The target is endolysin: MAVNKTKKEALKYIGSLEGKGWDFDGYYGWQCYDLANMYWNFLTGESLKGSSAKNIHTDNVAGLKGKAEVIKNTPDFIAQPGDLVIFNGNYGQGYGHVGIVTNGNYDGKVMQFVSLDQNWYGGGLGKTEVAQKIVHNYDFPMHFIRPLYKKESTKKKTNKKKEVKKETATKKAVKKRKIMLVAGHGLTL

The starting minibinder is: MTYRERELFMLTNSYLFASIRLGRPITVAGMRAYLRAHGVDLSPEEARDVFDRFFALYPDSLLPRQ

Folding the sequences together gives this model.
């Protein structure tokens, strides 16, 4: 089974997230996990489970089945726009980090990618850091979650009006216990 | 970019972030030992070349926040 959106719809939605702060679950400000859940909820109507971003791909096996492919980074891998990127525990003070890939080959050598991120610089809790594009290095271990997009059809999907961006909006709130603490940048100062 | 070069870059980046997290100095010898622990065995000369090439290219990636 695919997610409920085409790749074209997914990429348009990702673009609409940039420049705003997103608090999907109403807790702990604008965490990286909140941004990922805005996207996953858009794709599926569901939310990602878990307490740490580094574990998203292992905490959500059942929810991802038939909806996405989990891919471990290897020297042959190239991320694609629309993939979720899962950073290991060397990031985010041990909790990891998650972003939404927008460009899998920033440097032309597949050493760097771009993702849309929240709380990479640590401003999420204080609500001072909007979702923004960040250049990252491919790392190891690193995992990507690639949605199984709905097939494009002959229906007129391009006629939908662009929705007004919401600044701290939750598109469909799913109340969960607070699990996502601080997801910081790659450095602990 | 070759499979080998991507492998070296991924592992040197891994070494960098692990070292920063643990508060350890970033050195050619440290990188070489780290790569060996991950199945990539470099000579001292290869390790110096890899270190100079990858860390010299990405100084800002070593300090993602100022």
């Amino acid at each position: 089974m695919a997610v409920n959106k085409t790749k074209k719809e997914a990429l348009k939605y990702i673009g609409s997230l940039e420049g705003k702060g997103w608090d999907f679950d109403g807790y702990y400000g604008w965490q990286c996990y909140d941004l990922a859940n805005m996207y996953w909820n858009f794709l599926t109507g569901e939310s990602l489970k878990g307490s740490s971003a580094k574990n998203i791909h292992t905490d959500n096996v059942a929810g991802l089945k038939g909806k996405a492919e989990v891919i471990k980074n290897t020297p042959d891998f190239i991320a694609q726009p629309g993939d979720l990127v899962i950073f290991n525990g060397n990031y985010g003070q041990g909790y990891g980090h998650v972003g939404i890939v927008t460009n899998g080959n920033y440097d032309g050598k597949v050493m760097q990618f771009v993702s849309l991120d929240q709380n990479w610089y640590g401003g999420g809790l204080g609500k001072t850091e909007v979702a923004q594009k960040i250049v990252h290095n491919y790392d190891f271990p690193m995992h990507f979650i690639r949605p199984l997009y709905k097939k494009e059809s002959t229906k007129k999907k391009t006629n939908k009006k662009k929705e007004v961006k919401k600044e701290t909006a939750t598109k469909k709130a799913v109340k969960k216990r607070k699990i996502m603490l601080v997801a910081g940048h790659g450095l602990t100062l | 970019m070759t499979y080998r070069e991507r492998e070296l870059f991924m592992l040197t980046n891994s070494y960098l972030f692990a070292s920063i997290r643990l508060g350890r100095p970033i050195t050619v010898a440290g990188m070489r030992a780290y790569l060996r622990a991950h199945g990539v065995d470099l000579s001292p000369e290869e390790a110096r070349d890899v270190f100079d090439r990858f860390f010299a290219l990405y100084p800002d990636s070593l300090l993602p926040r100022q």

All structures and binding outcomes here are computed; none is measured.

The first variant puts leucine in place of binder Ser14, which hydrogen-bonds to target Asp139 and Phe140, and isoleucine in place of Pro64, which rests against target Leu187. The calculation strongly disfavors it and finds no reliable binding mode. Losing the serine hydroxyl may matter, though neither edit is isolated.

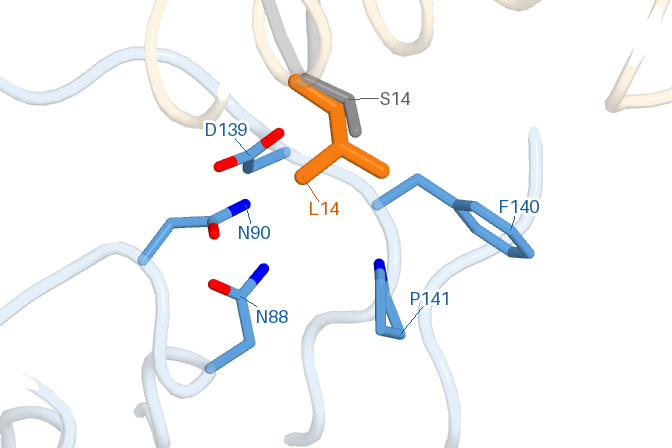
Leucine (orange) in place of Ser14 (gray), overlaid on the earlier pose near target Asp139 and Phe140 (blue). Only one of the repeated predictions is pictured each time, with dashes for its possible hydrogen bonds; a bond that most other predictions lack is treated as absent in the text.

Next come leucine in place of Met1, tyrosine in place of Arg6 and phenylalanine in place of Glu7. Met1 touches target Lys109 and Met111, Glu7 touches target Pro75, and Arg6 hydrogen-bonds to the target backbone at Pro75, Phe77 and Val110. By the model, binding is far less likely. No dependable pose emerges, perhaps because tyrosine cannot reproduce arginine's spread of hydrogen bonds.

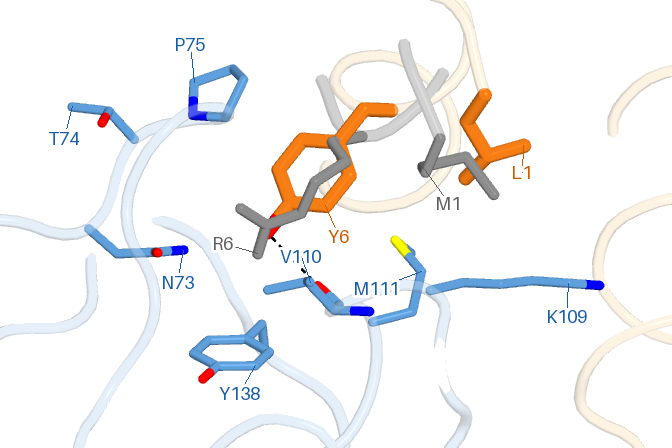
Tyrosine in place of Arg6 and leucine in place of Met1, near target Pro75 and Met111.

Another variant has arginine in place of both Tyr3 and Pro64, and lysine in place of Leu63. Tyr3 lies against target Pro75 and Asp76; Pro64 contacts target Leu187, which Leu63 only grazes. Predicted binding is about unchanged, and the starting sequence remains the working design. Arg3 adds a salt bridge to target Asp76, possibly offset as the binder shifts and positions 20, 63 and 64 leave target Leu187.

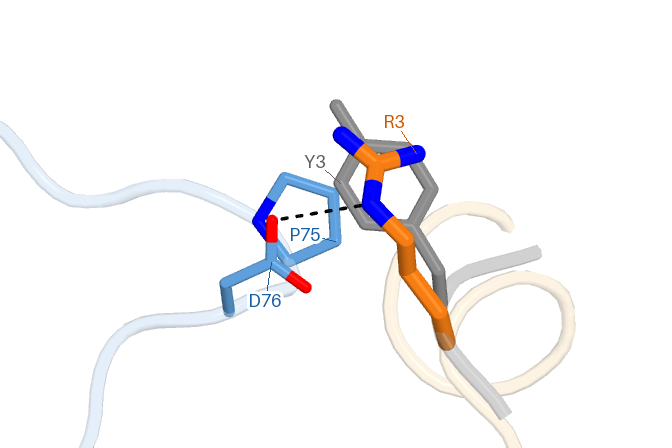
Arginine in place of Tyr3, beside target Pro75 and Asp76.

Leucine in place of Met10 comes with alanine in place of Phe17. The methionine touches target Asn73, Thr74, Pro75 and Phe140, and the phenylalanine meets target Tyr91. Strongly favored by the calculation, this becomes the working design. Leu10 now contacts target Pro75, Tyr138 and Asp139, and Ala17 meets target Asn90 and Tyr91. The pose shifts, suggesting that the more compact pair lets the first helix seat better.

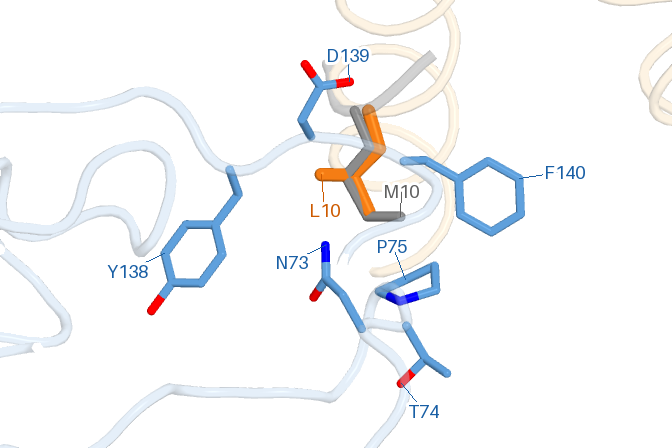
Leucine in place of Met10, among target Pro75, Tyr138 and Phe140.

The next edits are serine in place of Tyr3, tryptophan in place of Glu7 and arginine in place of Ser14. Tyr3 and Glu7 share target Pro75, while Ser14 bonds to target Asp139 and Phe140. The model rates this much less likely to bind. Ser3 bonds to target Asp76, Trp7 covers target Asn73 to Pro75, and Arg14 forms a salt bridge with target Asp139. However, Arg6 and Leu10 lose their packing against target Pro75, so the added bulk may displace the helix.

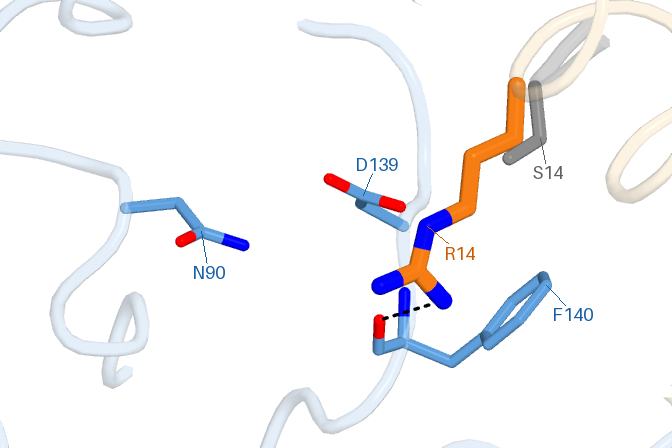
Arginine in place of Ser14 near target Asp139, with the old binder overlaid on the new pose.

Now lysine goes in place of both Arg6, which bonds to the target backbone at Pro75 and Val110, and Glu7, which touches target Pro75. The pair is heavily disfavored by the calculation. Both lysines reach that proline, but Lys6 hydrogen-bonds only to target Val110. Its amine probably cannot span the loops as arginine's guanidinium does.

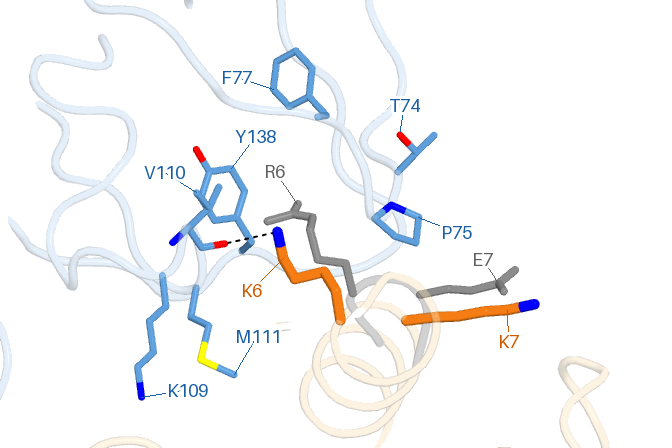
Lysine in place of Arg6 and Glu7, near target Pro75 and Val110.

Threonine in place of Tyr3, a neighbor of target Pro75 and Asp76, is paired with lysine in place of Arg21, which leans on target Asn90. Binding becomes far less likely in the model. Lys21 gains a bond to the backbone of target Gly89, but the pose moves and Thr3 misses target Asp76, perhaps for lack of tyrosine's broad ring.

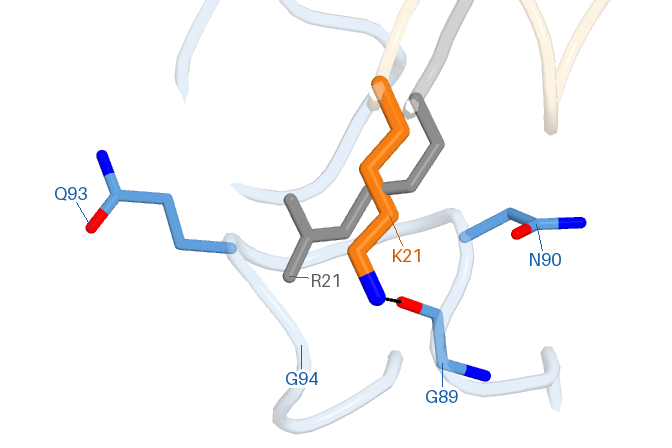
Lysine in place of Arg21, beside target Gly89 and Asn90.

Aspartate in place of Glu7 and phenylalanine in place of Leu62 alter residues touching target Pro75 and Leu187, respectively. The calculation disfavors this by a wide margin. Asp7 keeps its contact, Phe62 finds no lasting partner, and the binder moves. Met1 and Tyr3 disengage, which may outweigh a new salt bridge from binder Arg4 to target Asp76.

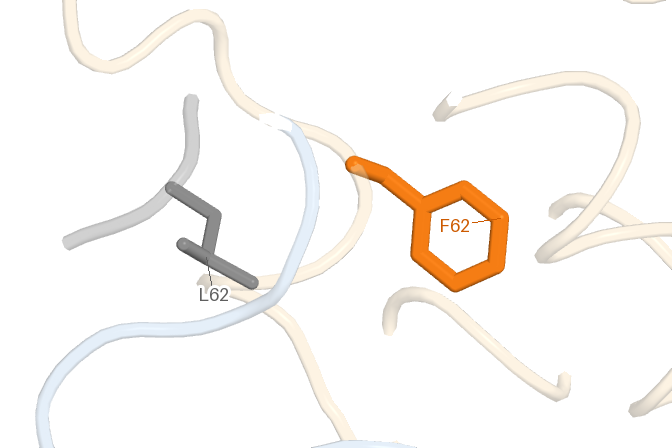
Phenylalanine in place of Leu62, with the old binder overlaid on the new pose.

Next is histidine in place of Arg21, beside target Asn90, with alanine in place of Ser61, which has no stable contact. The model finds this more likely to bind, and both edits join the working design. His21 meets target Asn90 and Gln93, Ala61 brushes target Asn137, and Arg6 adds bonds to the target backbone at Thr74 and Phe77. The benefit could therefore be partly indirect.

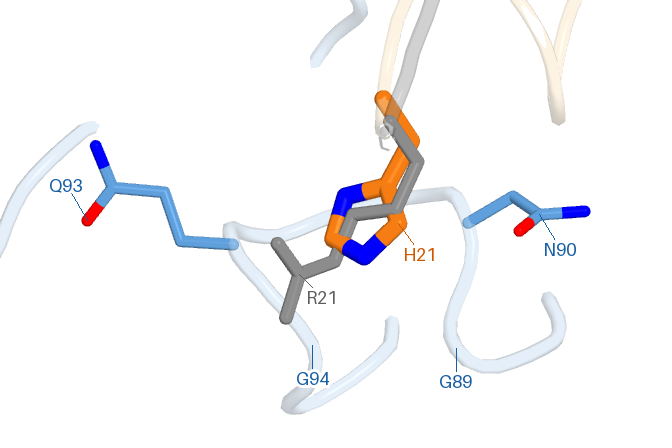
Histidine in place of Arg21, near target Asn90 and Gln93.

Methionine in place of Tyr3, histidine in place of Arg6 and valine in place of Ser14 follow. The first two originals engage the target's Pro75 loop, and the serine bonds to target Asp139 and Phe140. This variant is far less likely to bind, by the model. It has no trustworthy pose, plausibly because histidine lacks arginine's reach and valine lacks a hydroxyl.

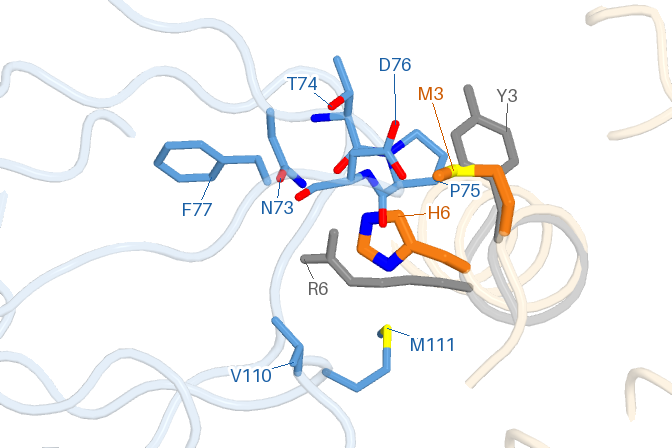
Histidine in place of Arg6 and methionine in place of Tyr3, overlaid on the earlier pose near target Pro75.

Another variant carries glutamine in place of Leu57, serine in place of Tyr58 and tyrosine in place of Gln66. Leu57 touches target Lys109, Tyr58 bonds to target Asp107 and lies against target Met111 and Gln112, and Gln66 skims target Tyr121. The calculation disfavors it. None of the replacements holds a contact, so losing the patch made by Leu57 and Tyr58 is a likely cause.

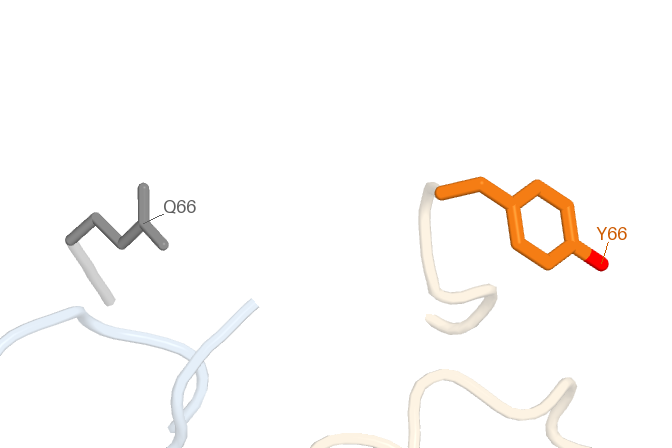
Tyrosine in place of Gln66, with the old binder overlaid on the new pose.

Arginine returns in place of Tyr3, beside target Pro75 and Asp76, and in place of Pro64, now against target Leu189. The model makes binding less likely. Arg3 again pairs with target Asp76, while Arg64 finds no stable partner. Binder Asn13 loses its bonds to target Asn137 and Asp139, which may cost more than the salt bridge earns.

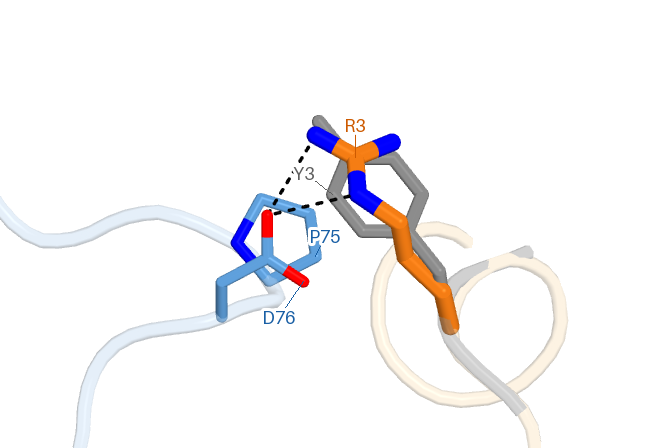
Arginine in place of Tyr3, near target Pro75 and Asp76.

Glutamate in place of Ala18, arginine in place of Pro64 and leucine in place of Arg65 come together. Ala18 grazes target Asn90, Pro64 touches target Leu189, and Arg65 touches target Trp120. The calculation favors the combination, which becomes the working design. Glu18 settles against target Asn90, Arg64 bonds to the backbone of target Val135, and Leu65 meets target Tyr91. Since Arg64 finds no partner in earlier variants, its role probably depends on the accompanying edits.

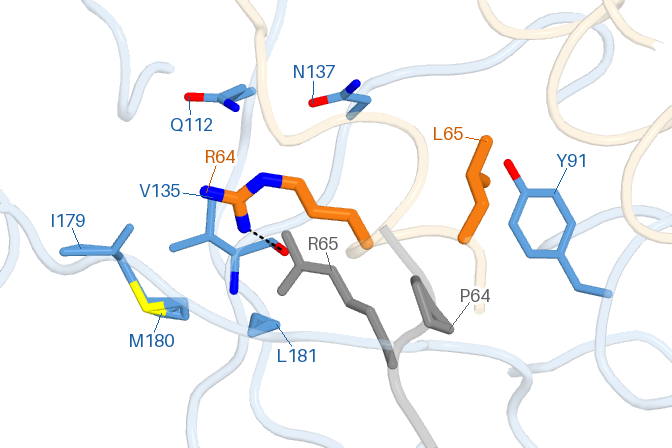
Arginine in place of Pro64 and leucine in place of Arg65 near target Tyr91 and Val135, with the old binder overlaid on the new pose.

Lysine in place of Arg6 now accompanies leucine in place of Gln66. Arg6 bonds to the target backbone at Thr74, Pro75, Phe77 and Val110; Gln66 has no regular partner. Modelled binding is much less likely. Leu66 stays free, the pose shifts, and Lys6 retains only the Val110 bond, again suggesting that positive charge alone cannot replace arginine.

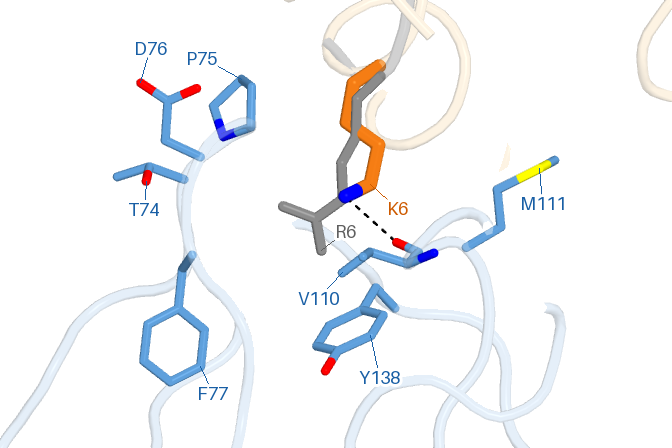
Lysine in place of Arg6, among target Thr74, Pro75, Phe77 and Val110.

Histidine goes in place of both Tyr3 and Glu18, with isoleucine in place of Leu10. Tyr3 touches target Pro75 and Asp76, Glu18 target Asn90, and Leu10 target Pro75, Met111, Tyr138 and Asp139. The result is disfavored by the calculation. His3 loses target Asp76, His18 only brushes target Asn90, and Ile10 trades target Pro75 for Phe140. Any of these changes in fit could be responsible.

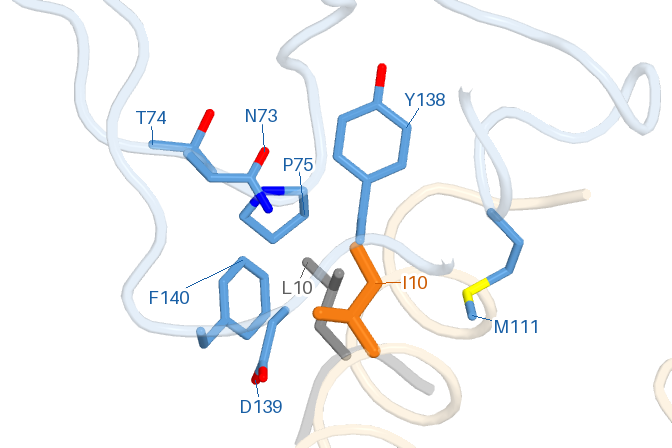
Isoleucine in place of Leu10, among target Pro75, Met111 and Phe140.

Glutamate in place of Arg64, which bonds to target Val135, is combined with histidine in place of Leu65, which touches target Tyr91. By the model, this is less likely to bind. Glu64 moves to target His136 and Asn137, while His65 stays on the tyrosine. Glutamate cannot donate arginine's hydrogen bond, and histidine is more polar than leucine; either may contribute.

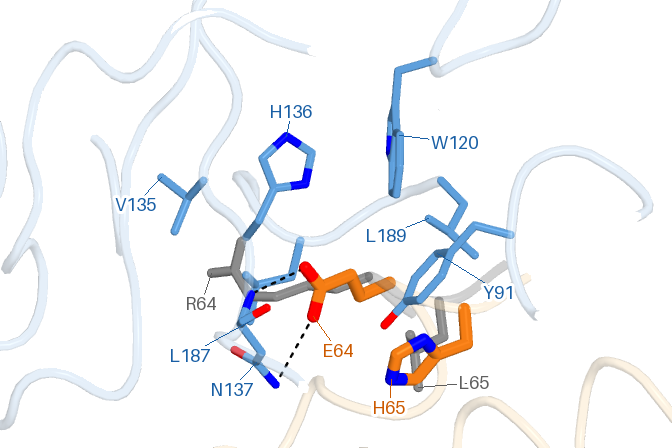
Glutamate in place of Arg64 and histidine in place of Leu65, near target Tyr91, Val135 and Asn137.

The best design overall carries Leu10, Ala17, Glu18, His21, Ala61, Arg64 and Leu65, and the calculation strongly favors it over the start: MTYRERELFLLTNSYLAESIHLGRPITVAGMRAYLRAHGVDLSPEEARDVFDRFFALYPDALLRLQ

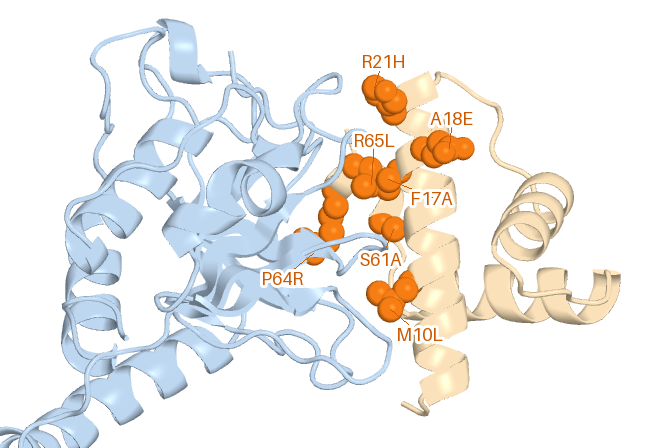
The final complex, with the target pale blue, the binder pale orange and the changed side chains as orange spheres.

The predictions favor a binder whose first helix carries most of the interface. It wants arginine at position 6 to bond to the target backbone at Thr74, Pro75, Phe77 and Val110, tyrosine at 3 against target Pro75 and Asp76, and small polar Asn13 and Ser14 bonding along target Asn137 to Phe140. Leucine at 10 and alanine at 17 together give the largest predicted gain. Glu18 and His21, each favored alongside other edits, sit against target Asn90.

Further along the binder, the model prefers hydrophobic Leu57 and aromatic Tyr58 near target Asp107 to Gln112, Arg64 donating to the backbone of target Val135, and nonpolar Leu65 against target Tyr91. It argues against replacing Arg6, even with lysine, enlarging Ser14, or gaining a salt bridge at the expense of existing contacts. Because every variant combines edits, these preferences for individual positions remain inferences.